# Shaping an antibody to a clostridial IIB subunit

A lysine projects from a helix of the target, with arginines and a glutamate beside it and a hydrophobic patch nearby. The target is the lactose/cellobiose-specific IIB subunit of a Clostridium phosphotransferase system, and the binder is an antibody Fv. All structures and binding outcomes here are predictions, with no laboratory measurement behind them.

Target sequence: MKIVLVCLNGMSTGDLVNKMNKISIEKNLDLDITGVGYTDIVKEIDGASVILLGPQVKHYIRKVREMAEPKEIPVQIIDHITYGMRNADKVIDLALNIAKK

Starting design: VH: QVQLQESGAELMKPGASVKLSCKTSGYDLSIAAMEWLKQRPGHGLEWVGEILPLFGKIKYNEKFKGRATFTADTSSNMAYMQLSSLTTEDSAIYYCARESDEGFDDLIYWGQGTSVTVSS VL: DIVMTQSPSSLSVSAGEKVTLSCKSSQSLYSEDEESDFLAWYQQKPGQAPKLLIYGASTQASGVPDRFTGSGSGTDFTLTISSVQAEDLAVYYCQNAYERPTTFGAGTKLELK

Predicted complex (target, then binder):
Amino acid sequence: MKIVLVCLNGMSTGDLVNKMNKISIEKNLDLDITGVGYTDIVKEIDGASVILLGPQVKHYIRKVREMAEPKEIPVQIIDHITYGMRNADKVIDLALNIAKK
Amino acid sequence: QVQLQESGAELMKPGASVKLSCKTSGYDLSIAAMEWLKQRPGHGLEWVGEILPLFGKIKYNEKFKGRATFTADTSSNMAYMQLSSLTTEDSAIYYCARESDEGFDDLIYWGQGTSVTVSS
Amino acid sequence: DIVMTQSPSSLSVSAGEKVTLSCKSSQSLYSEDEESDFLAWYQQKPGQAPKLLIYGASTQASGVPDRFTGSGSGTDFTLTISSVQAEDLAVYYCQNAYERPTTFGAGTKLELK
């Protein structure tokens, strides 16, 4: 299952992605977690099961949904508190709850 | 600072084609949608369509589909609208515009407008 | 397409008066996912491009005087000018920013005196 995290730059996403990968290994979830900046999102869209936007790029939600709609990929914003705390468990739960089936 | 500079006024005959330009500065044209709008006296504002190079996305208002063509040259920061098979009803001011970064699809940046006059 | 209906079509008022301009959409502009109304208001003076006044139904754009306020939700929206100034002579448009094609009302022309 491929999870694409979108941020303004790579720094804050990198820490969250690392935490999510550790949880994925610990829980044997077999997740492919990739963090990208907004301008690179099209490089990672193929095979994505879900796209999650950090709060700093939430204003792109409508454009990302329009791009993702023909591929039936759900797009959701990670709430400010979850993202700021790097709460990887909650981000994984969000992704699993909304991912295309 | 974001600026949109449109091409000069055009005087056209029915059946001709016109190509309007919008020179951008202060942002990356490749990543932001360019909106095109038509304003005729007495008819208000009409959306012609948009181009978003980042996602390879072009949308036309159905009223202009088949006659309007959008292109962008991101290396020169130029967006273009070509309108073919002109009639007197195409006489209008045409704007290029860009959405704000607030995520409400509001249009905060506008070119000064290009007047197109179609007469026989 | 979402039809935007503005009223009145024109309005003549004295400086300092409060005015309210109506905008109604044929469909709701409220997004439950984004918990927001996608309605914008513009001011257009003669010979100029439209200027954004209000976005999200009620949020002032940067640099817009406090006398301009937007209100309403769903299908019914209002632009209020609390004390009209001489420089407010313009046509005012509302815009459906909810979906494509984005559509505009026919405008309300504000005249002083």

Antibody residues are marked VH or VL and numbered sequentially along each chain, while unmarked residues belong to the target. Each design is made from, and compared with, the current lead.

## Design 1

What do VH L54F and VL D33W/R100H do? VH Leu54 rests on Tyr38 and Thr39, VL Asp33 forms a salt bridge with Arg65, and VL Arg100 lies near the like-charged Lys63.

Result: Computed binding goes down sharply, and no reliable pose emerges. The larger rings may crowd the interface, but the mutations cannot be judged separately.

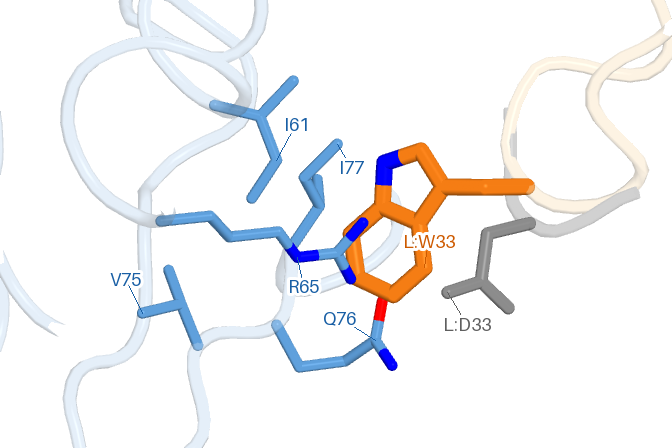
VL D33W overlaid on the earlier pose near Ile61, Arg65 and Gln76, with the old side chain gray, the new one orange and target residues blue. In every panel, a dashed line is a polar contact in that particular model; the text goes by what most predictions agree on, which may be fewer bonds.

## Design 2

How does VL A97D fare? VL Ala97 hydrogen-bonds to Arg62 through its backbone.

Result: The mutation is predicted to impair binding severely, leaving the pose uncertain. An acid might seem to suit arginine, but a larger, charged side chain may disturb the loop that presents this backbone.

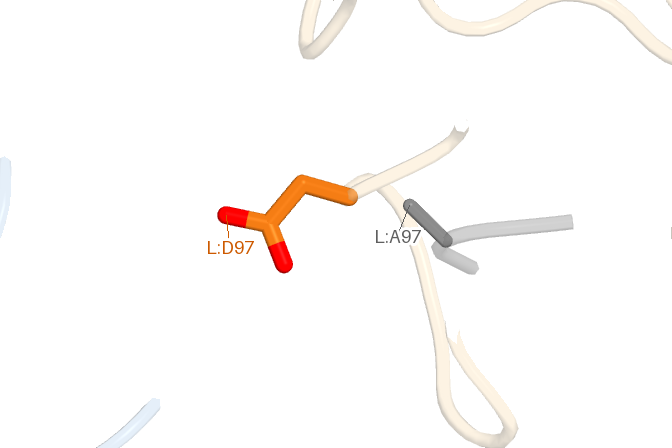
VL A97D, with no target residue close enough to be drawn.

## Design 3

What follows from VH E35D/E50K and VL Y98R? VH Glu35 grazes Lys63, VH Glu50 forms a salt bridge with it while lying near Glu66, and the backbone of VL Tyr98 bonds to Arg62.

Result: The modelled interaction gets much weaker, with no dependable pose. Adding positive charges opposite Arg62 and Lys63 plausibly causes repulsion.

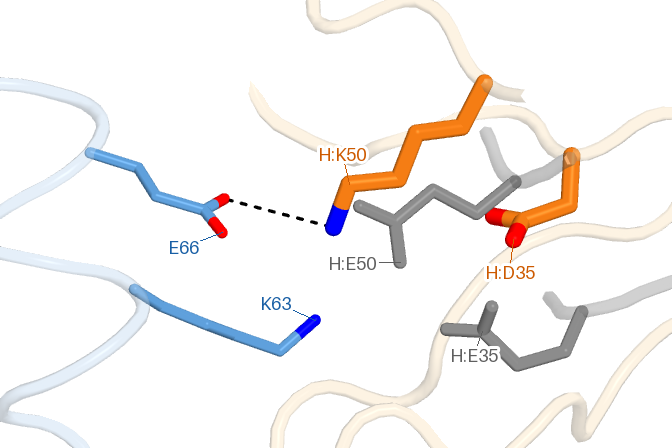
VH E35D/E50K beside Lys63 and Glu66.

## Design 4

Does the charge reversal VH K59D matter? VH Lys59 only brushes Glu66.

Result: Computed binding is essentially unchanged, and the lead stays. VH Asp59 makes no lasting target contact, so the lysine probably contributes little at this stage.

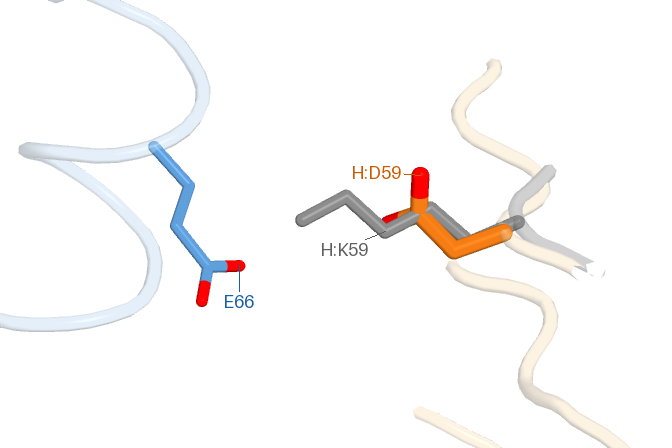
VH K59D near Glu66.

## Design 5

What happens with VL D33S? VL Asp33 pairs with Arg65.

Result: The design is level with the current lead by the score and is not kept. Serine scarcely reaches Arg65, suggesting that this salt bridge is dispensable.

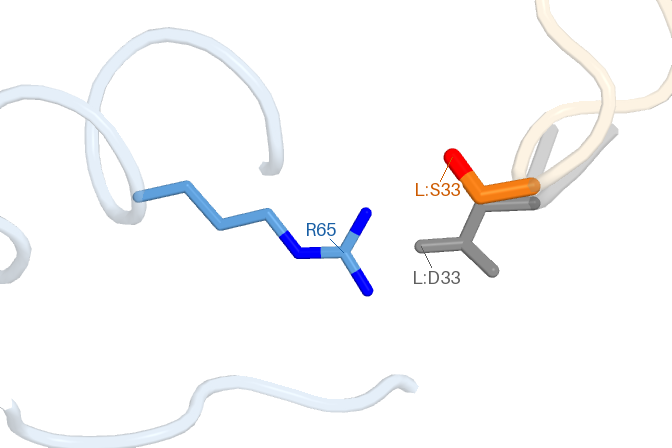
VL D33S near Arg65.

## Design 6

What does VH E50Q change? VH Glu50 sits between an attraction to Lys63 and a repulsion from Glu66.

Result: Computed binding falls steeply, and the complex has no trustworthy pose. Glutamine keeps nearly the same shape, so the negative charge likely matters, whether for holding Lys63 or for organizing the antibody's own site.

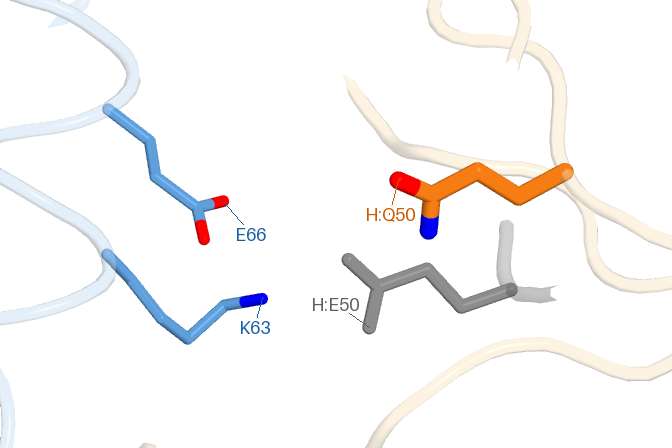
VH E50Q beside Lys63 and Glu66.

## Design 7

How do VH F55L and VL D33L/F38E perform together? VH Phe55 nestles against Tyr38, Ile41, Val42, Lys63 and Met67. VL Asp33 pairs with Arg65, and VL Phe38 lies against Arg62.

Result: This design is far inferior by the score and cannot be placed reliably. Losing the ring that supports Arg62 is one possible cause among the three changes.

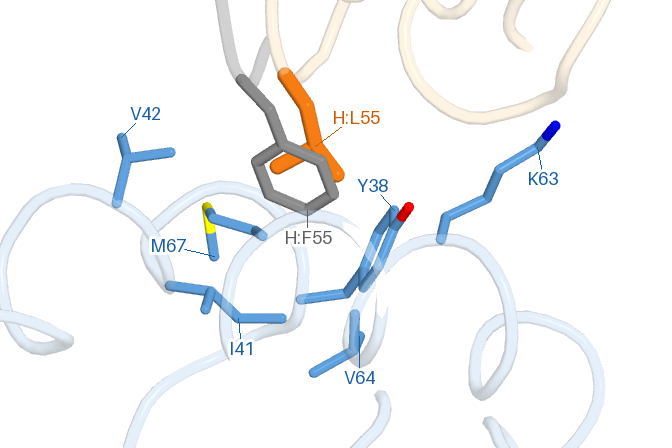
VH F55L among Tyr38, Ile41, Val42, Lys63 and Met67.

## Design 8

What is the effect of VH K57L? VH Lys57 hydrogen-bonds to the backbone of Glu66.

Result: The mutation is predicted to improve binding, and this design becomes the current lead. VH Leu57 packs against Glu66, while VH Ile31 loses its contact with Thr39. Covering the nonpolar stem of the glutamate seems worth more than an exposed hydrogen bond, for which water competes.

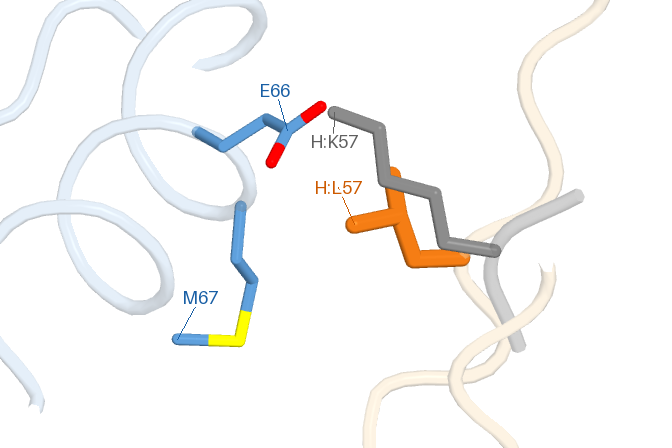
VH K57L beside Glu66 and Met67.

## Design 9

What comes of VH L54E/F55Y/D101E? VH Leu54 covers Tyr38 and Thr39, VH Phe55 fills the neighbouring patch, now including Val64, and VH Asp101 skims His59.

Result: The modelled interaction weakens greatly, and no convincing pose remains. A carboxylate and a hydroxyl may be costly to bury against this largely hydrophobic surface.

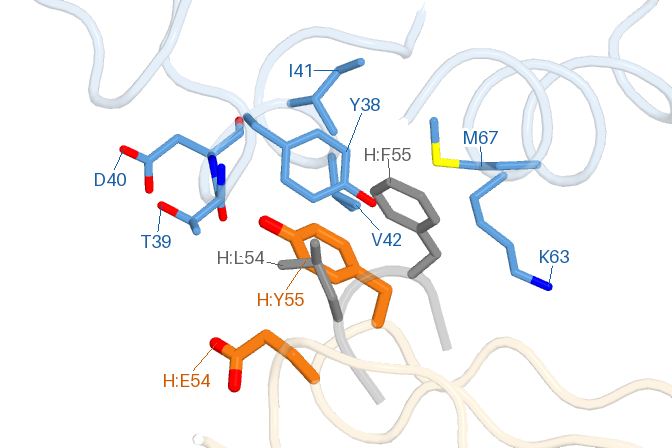
VH L54E/F55Y overlaid on the earlier pose near Tyr38, Thr39, Val42 and Met67.

## Design 10

How does the interface respond to VL E34L? VL Glu34 both packs against Arg62 and forms a salt bridge with it.

Result: Computed binding holds steady, so the lead stands. VL Leu34 contacts Ile61 and Arg62, and this packing may offset the lost charge pair.

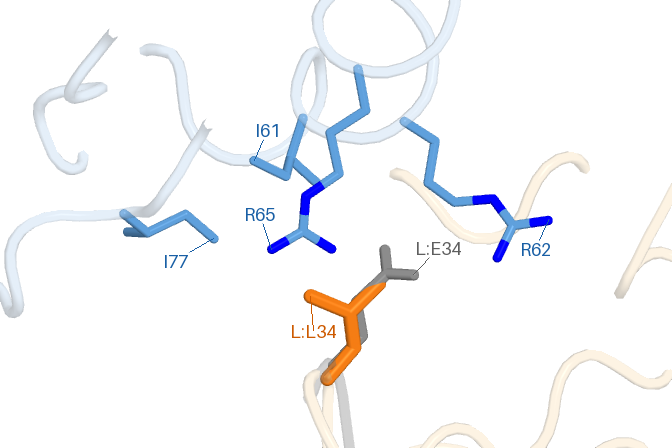
VL E34L near Ile61 and Arg62.

## Design 11

What do VH E99Q/E102D and VL D33E bring? VH Glu99 pairs with Lys63, and VH Glu102 lightly touches His59. VL Asp33 pairs with Arg65 and, in this lead, hydrogen-bonds to Gln76.

Result: The modelled interaction gets stronger, and all three mutations are carried forward. VH Gln99 hydrogen-bonds to Lys63, VH Asp102 still skims His59, and VL Glu33 keeps Arg65 but lets go of Gln76. Burying one acid fewer around Lys63 may help, though no mutation is tested alone.

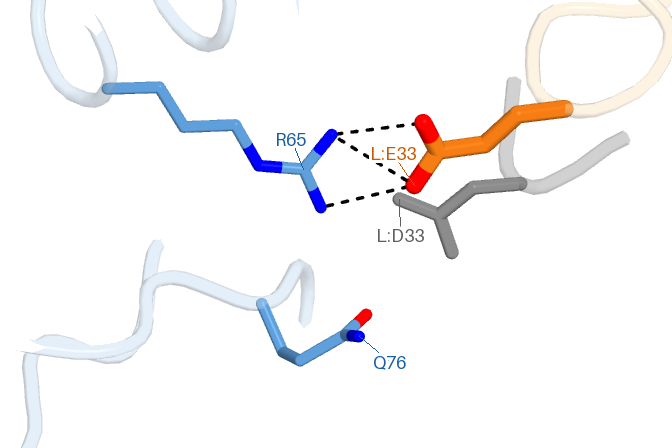
VL D33E near Arg65 and Gln76.

## Design 12

Where do VH A33S and VL E33K/E34D take the design? VH Ala33 grazes Lys63, while VL Glu33 and VL Glu34 pair with Arg65 and Arg62 respectively.

Result: Predicted binding hardly moves, and the lead is retained. VH Ser33 and VL Asp34 preserve the old contacts, while VL Lys33 pairs with Glu69 instead. With partners of both signs in reach, this position appears to accept either charge.

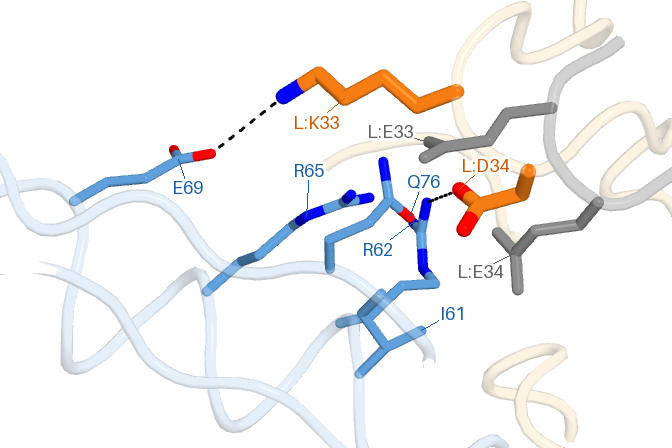
VL E33K/E34D near Arg62, Arg65 and Glu69.

## Design 13

What happens under VH E50D/L54Y and VL F38V? VH Glu50 lies near Glu66 and, in this lead, no longer bridges to Lys63. VH Leu54 rests on Tyr38 and Thr39, and VL Phe38 on Arg62.

Result: Computed binding drops heavily, with no settled pose. All three side chains change size, so a poorer fit is plausible, but its source is unresolved.

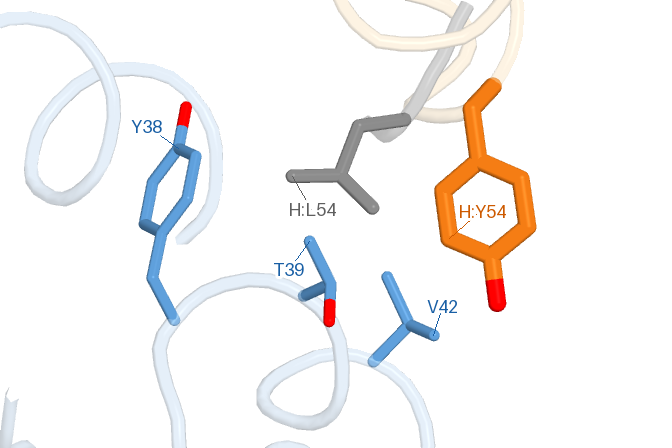
VH L54Y near Tyr38, Thr39 and Val42.

## Design 14

How does VH A33Y/E50K/G103Y compare? VH Ala33 just reaches Lys63, VH Glu50 neighbours Glu66, and VH Gly103 brushes His59 and Arg62.

Result: The set is predicted to impair binding greatly, and the pose is unreliable. Tyrosines may overfill spaces left by tiny residues, and the new lysine could repel Lys63 even if it suits Glu66.

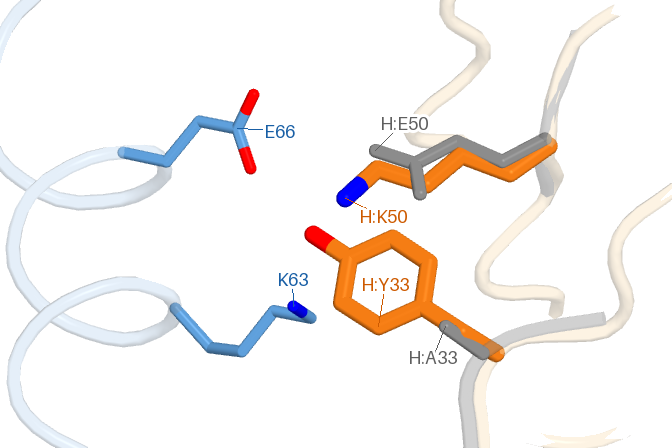
VH A33Y/E50K overlaid on the earlier pose near Lys63 and Glu66.

## Design 15

What does VH F55V do by itself? VH Phe55 contacts Tyr38, Ile41, Val42, Lys63, Val64 and Met67.

Result: The modelled interaction becomes far weaker, without a credible pose. Valine is hydrophobic but short and branched close to the backbone, so it probably cannot reach into the patch.

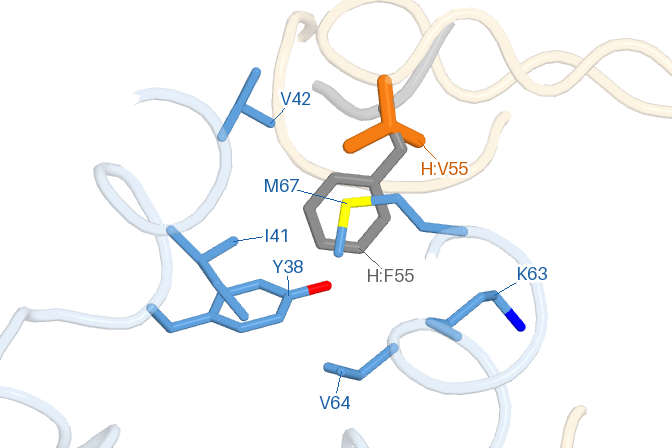
VH F55V facing Tyr38, Ile41, Val42, Lys63, Val64 and Met67.

## Design 16

What is the outcome of VH F55L/L107I and VL E99S? VH Phe55 occupies the hydrophobic patch, VH Leu107 has no lasting target contact, and VL Glu99 grazes Arg62.

Result: Computed binding goes up, making this the current lead. VH Leu55 packs against just Lys63 and Met67, VH Ile107 stays clear of the target, and VL Ser99 still grazes Arg62. These contacts do not explain the gain. Leucine is evidently acceptable here, so the loss in design 7 may stem from its VL mutations or the earlier background.

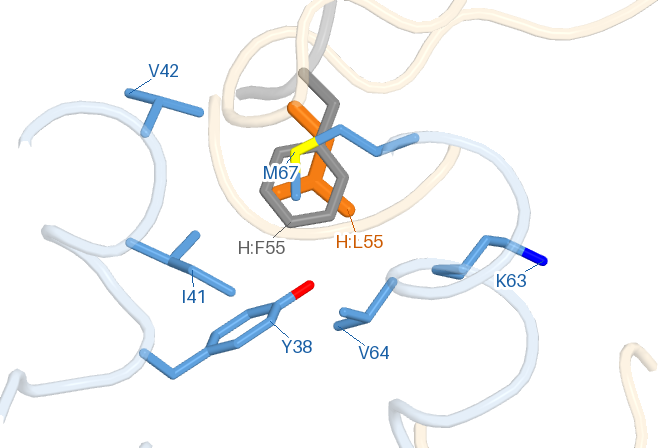
VH F55L facing Tyr38, Val42, Lys63 and Met67.

## Design 17

What does VH L54I/L55M/G103P change? VH Leu54 covers Tyr38 and Thr39, VH Leu55 lies on Lys63 and Met67, and VH Gly103 skims His59 and Arg62.

Result: The design is markedly inferior by the score. VH Ile54 keeps only Thr39, VH Met55 meets Tyr38, Val64 and Met67, and VH Pro103 presses on His59. VH Asp105 gains packing against Arg62, but VL Glu34 loses its salt bridge there. Altered loop shapes may be shifting the whole fit.

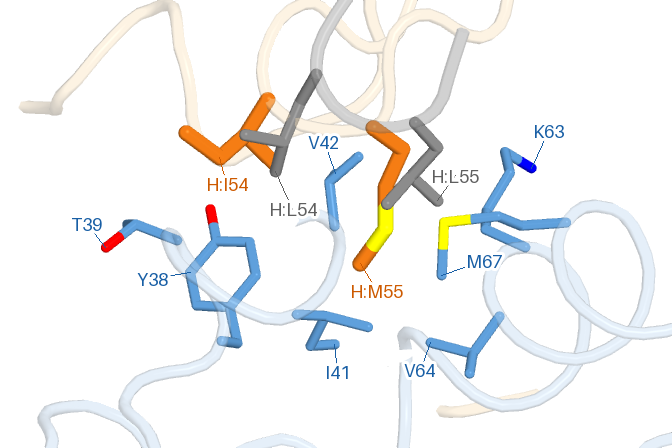
VH L54I/L55M near Tyr38, Thr39, Val64 and Met67.

## Design 18

How does VH F104R fare? VH Phe104 makes no persistent contact with the target.

Result: Computed binding goes down a long way. VH Arg104 grazes Lys63, VH Asp101 and VH Asp102 gain backbone hydrogen bonds to Tyr60 and His59 respectively, and VL Glu33 meets Ile77. VH Lys59 loses the packing it had acquired against Glu66. The rearrangement suggests that the phenylalanine supports its loop, and the added positive charge may also be unwelcome.

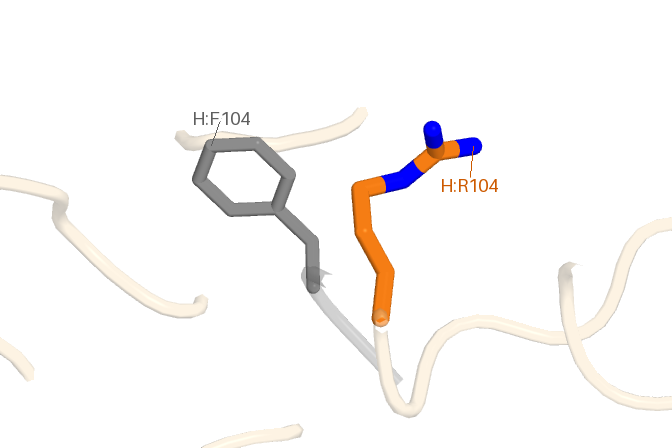
VH F104R, with the old binder laid onto the new pose and no target residue close enough to be drawn.

## What the target wants

Design 16 is the best overall, with a confidently modelled interface and much better predicted binding than the start. It carries VH F55L/K57L/E99Q/E102D/L107I and VL D33E/E99S.

Final design: VH: QVQLQESGAELMKPGASVKLSCKTSGYDLSIAAMEWLKQRPGHGLEWVGEILPLLGLIKYNEKFKGRATFTADTSSNMAYMQLSSLTTEDSAIYYCARQSDDGFDDIIYWGQGTSVTVSS VL: DIVMTQSPSSLSVSAGEKVTLSCKSSQSLYSEEEESDFLAWYQQKPGQAPKLLIYGASTQASGVPDRFTGSGSGTDFTLTISSVQAEDLAVYYCQNAYSRPTTFGAGTKLELK

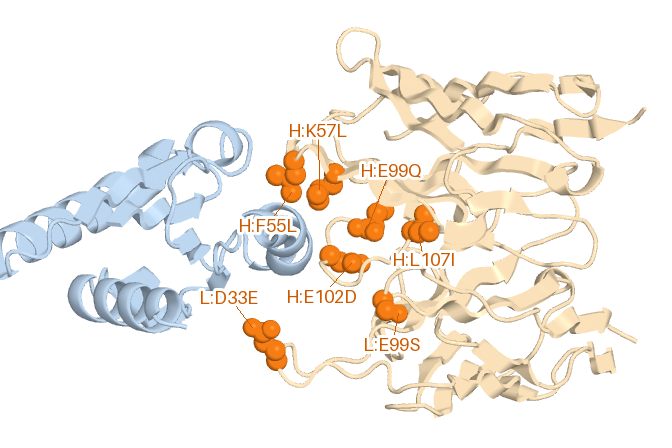
The final complex, with the target pale blue, the binder pale orange and side chains that differ from the start as orange spheres.

The predictions favor an acidic and polar setting for Arg62 and Lys63. VH Asp105 pairs with both, and VH Gln99 hydrogen-bonds to Lys63. Arg62 also rests on the ring of VL Phe38 and bonds to the backbones of VL Ala97 and VL Tyr98. Glutamate remains preferred at VH 50, although its final contacts do not show why.

Next to this charged centre, the models favor hydrophobic cover from VH leucines: 54 on Tyr38 and Thr39, 52 and 55 on Lys63, 55 and 57 on Met67, and 57 on Glu66. VH Lys59 and VL Arg100 also pair with Glu66. VL positions 33 and 34 are more forgiving, since either salt bridge can be given up with little predicted change.

The clearest things to avoid, each tested alone, are glutamine at VH 50, valine at VH 55, arginine at VH 104 and aspartate at VL 97. Combined mutations argue more tentatively against extra positive charge near Lys63, polar groups on the hydrophobic patch and bulky rings in place of small residues.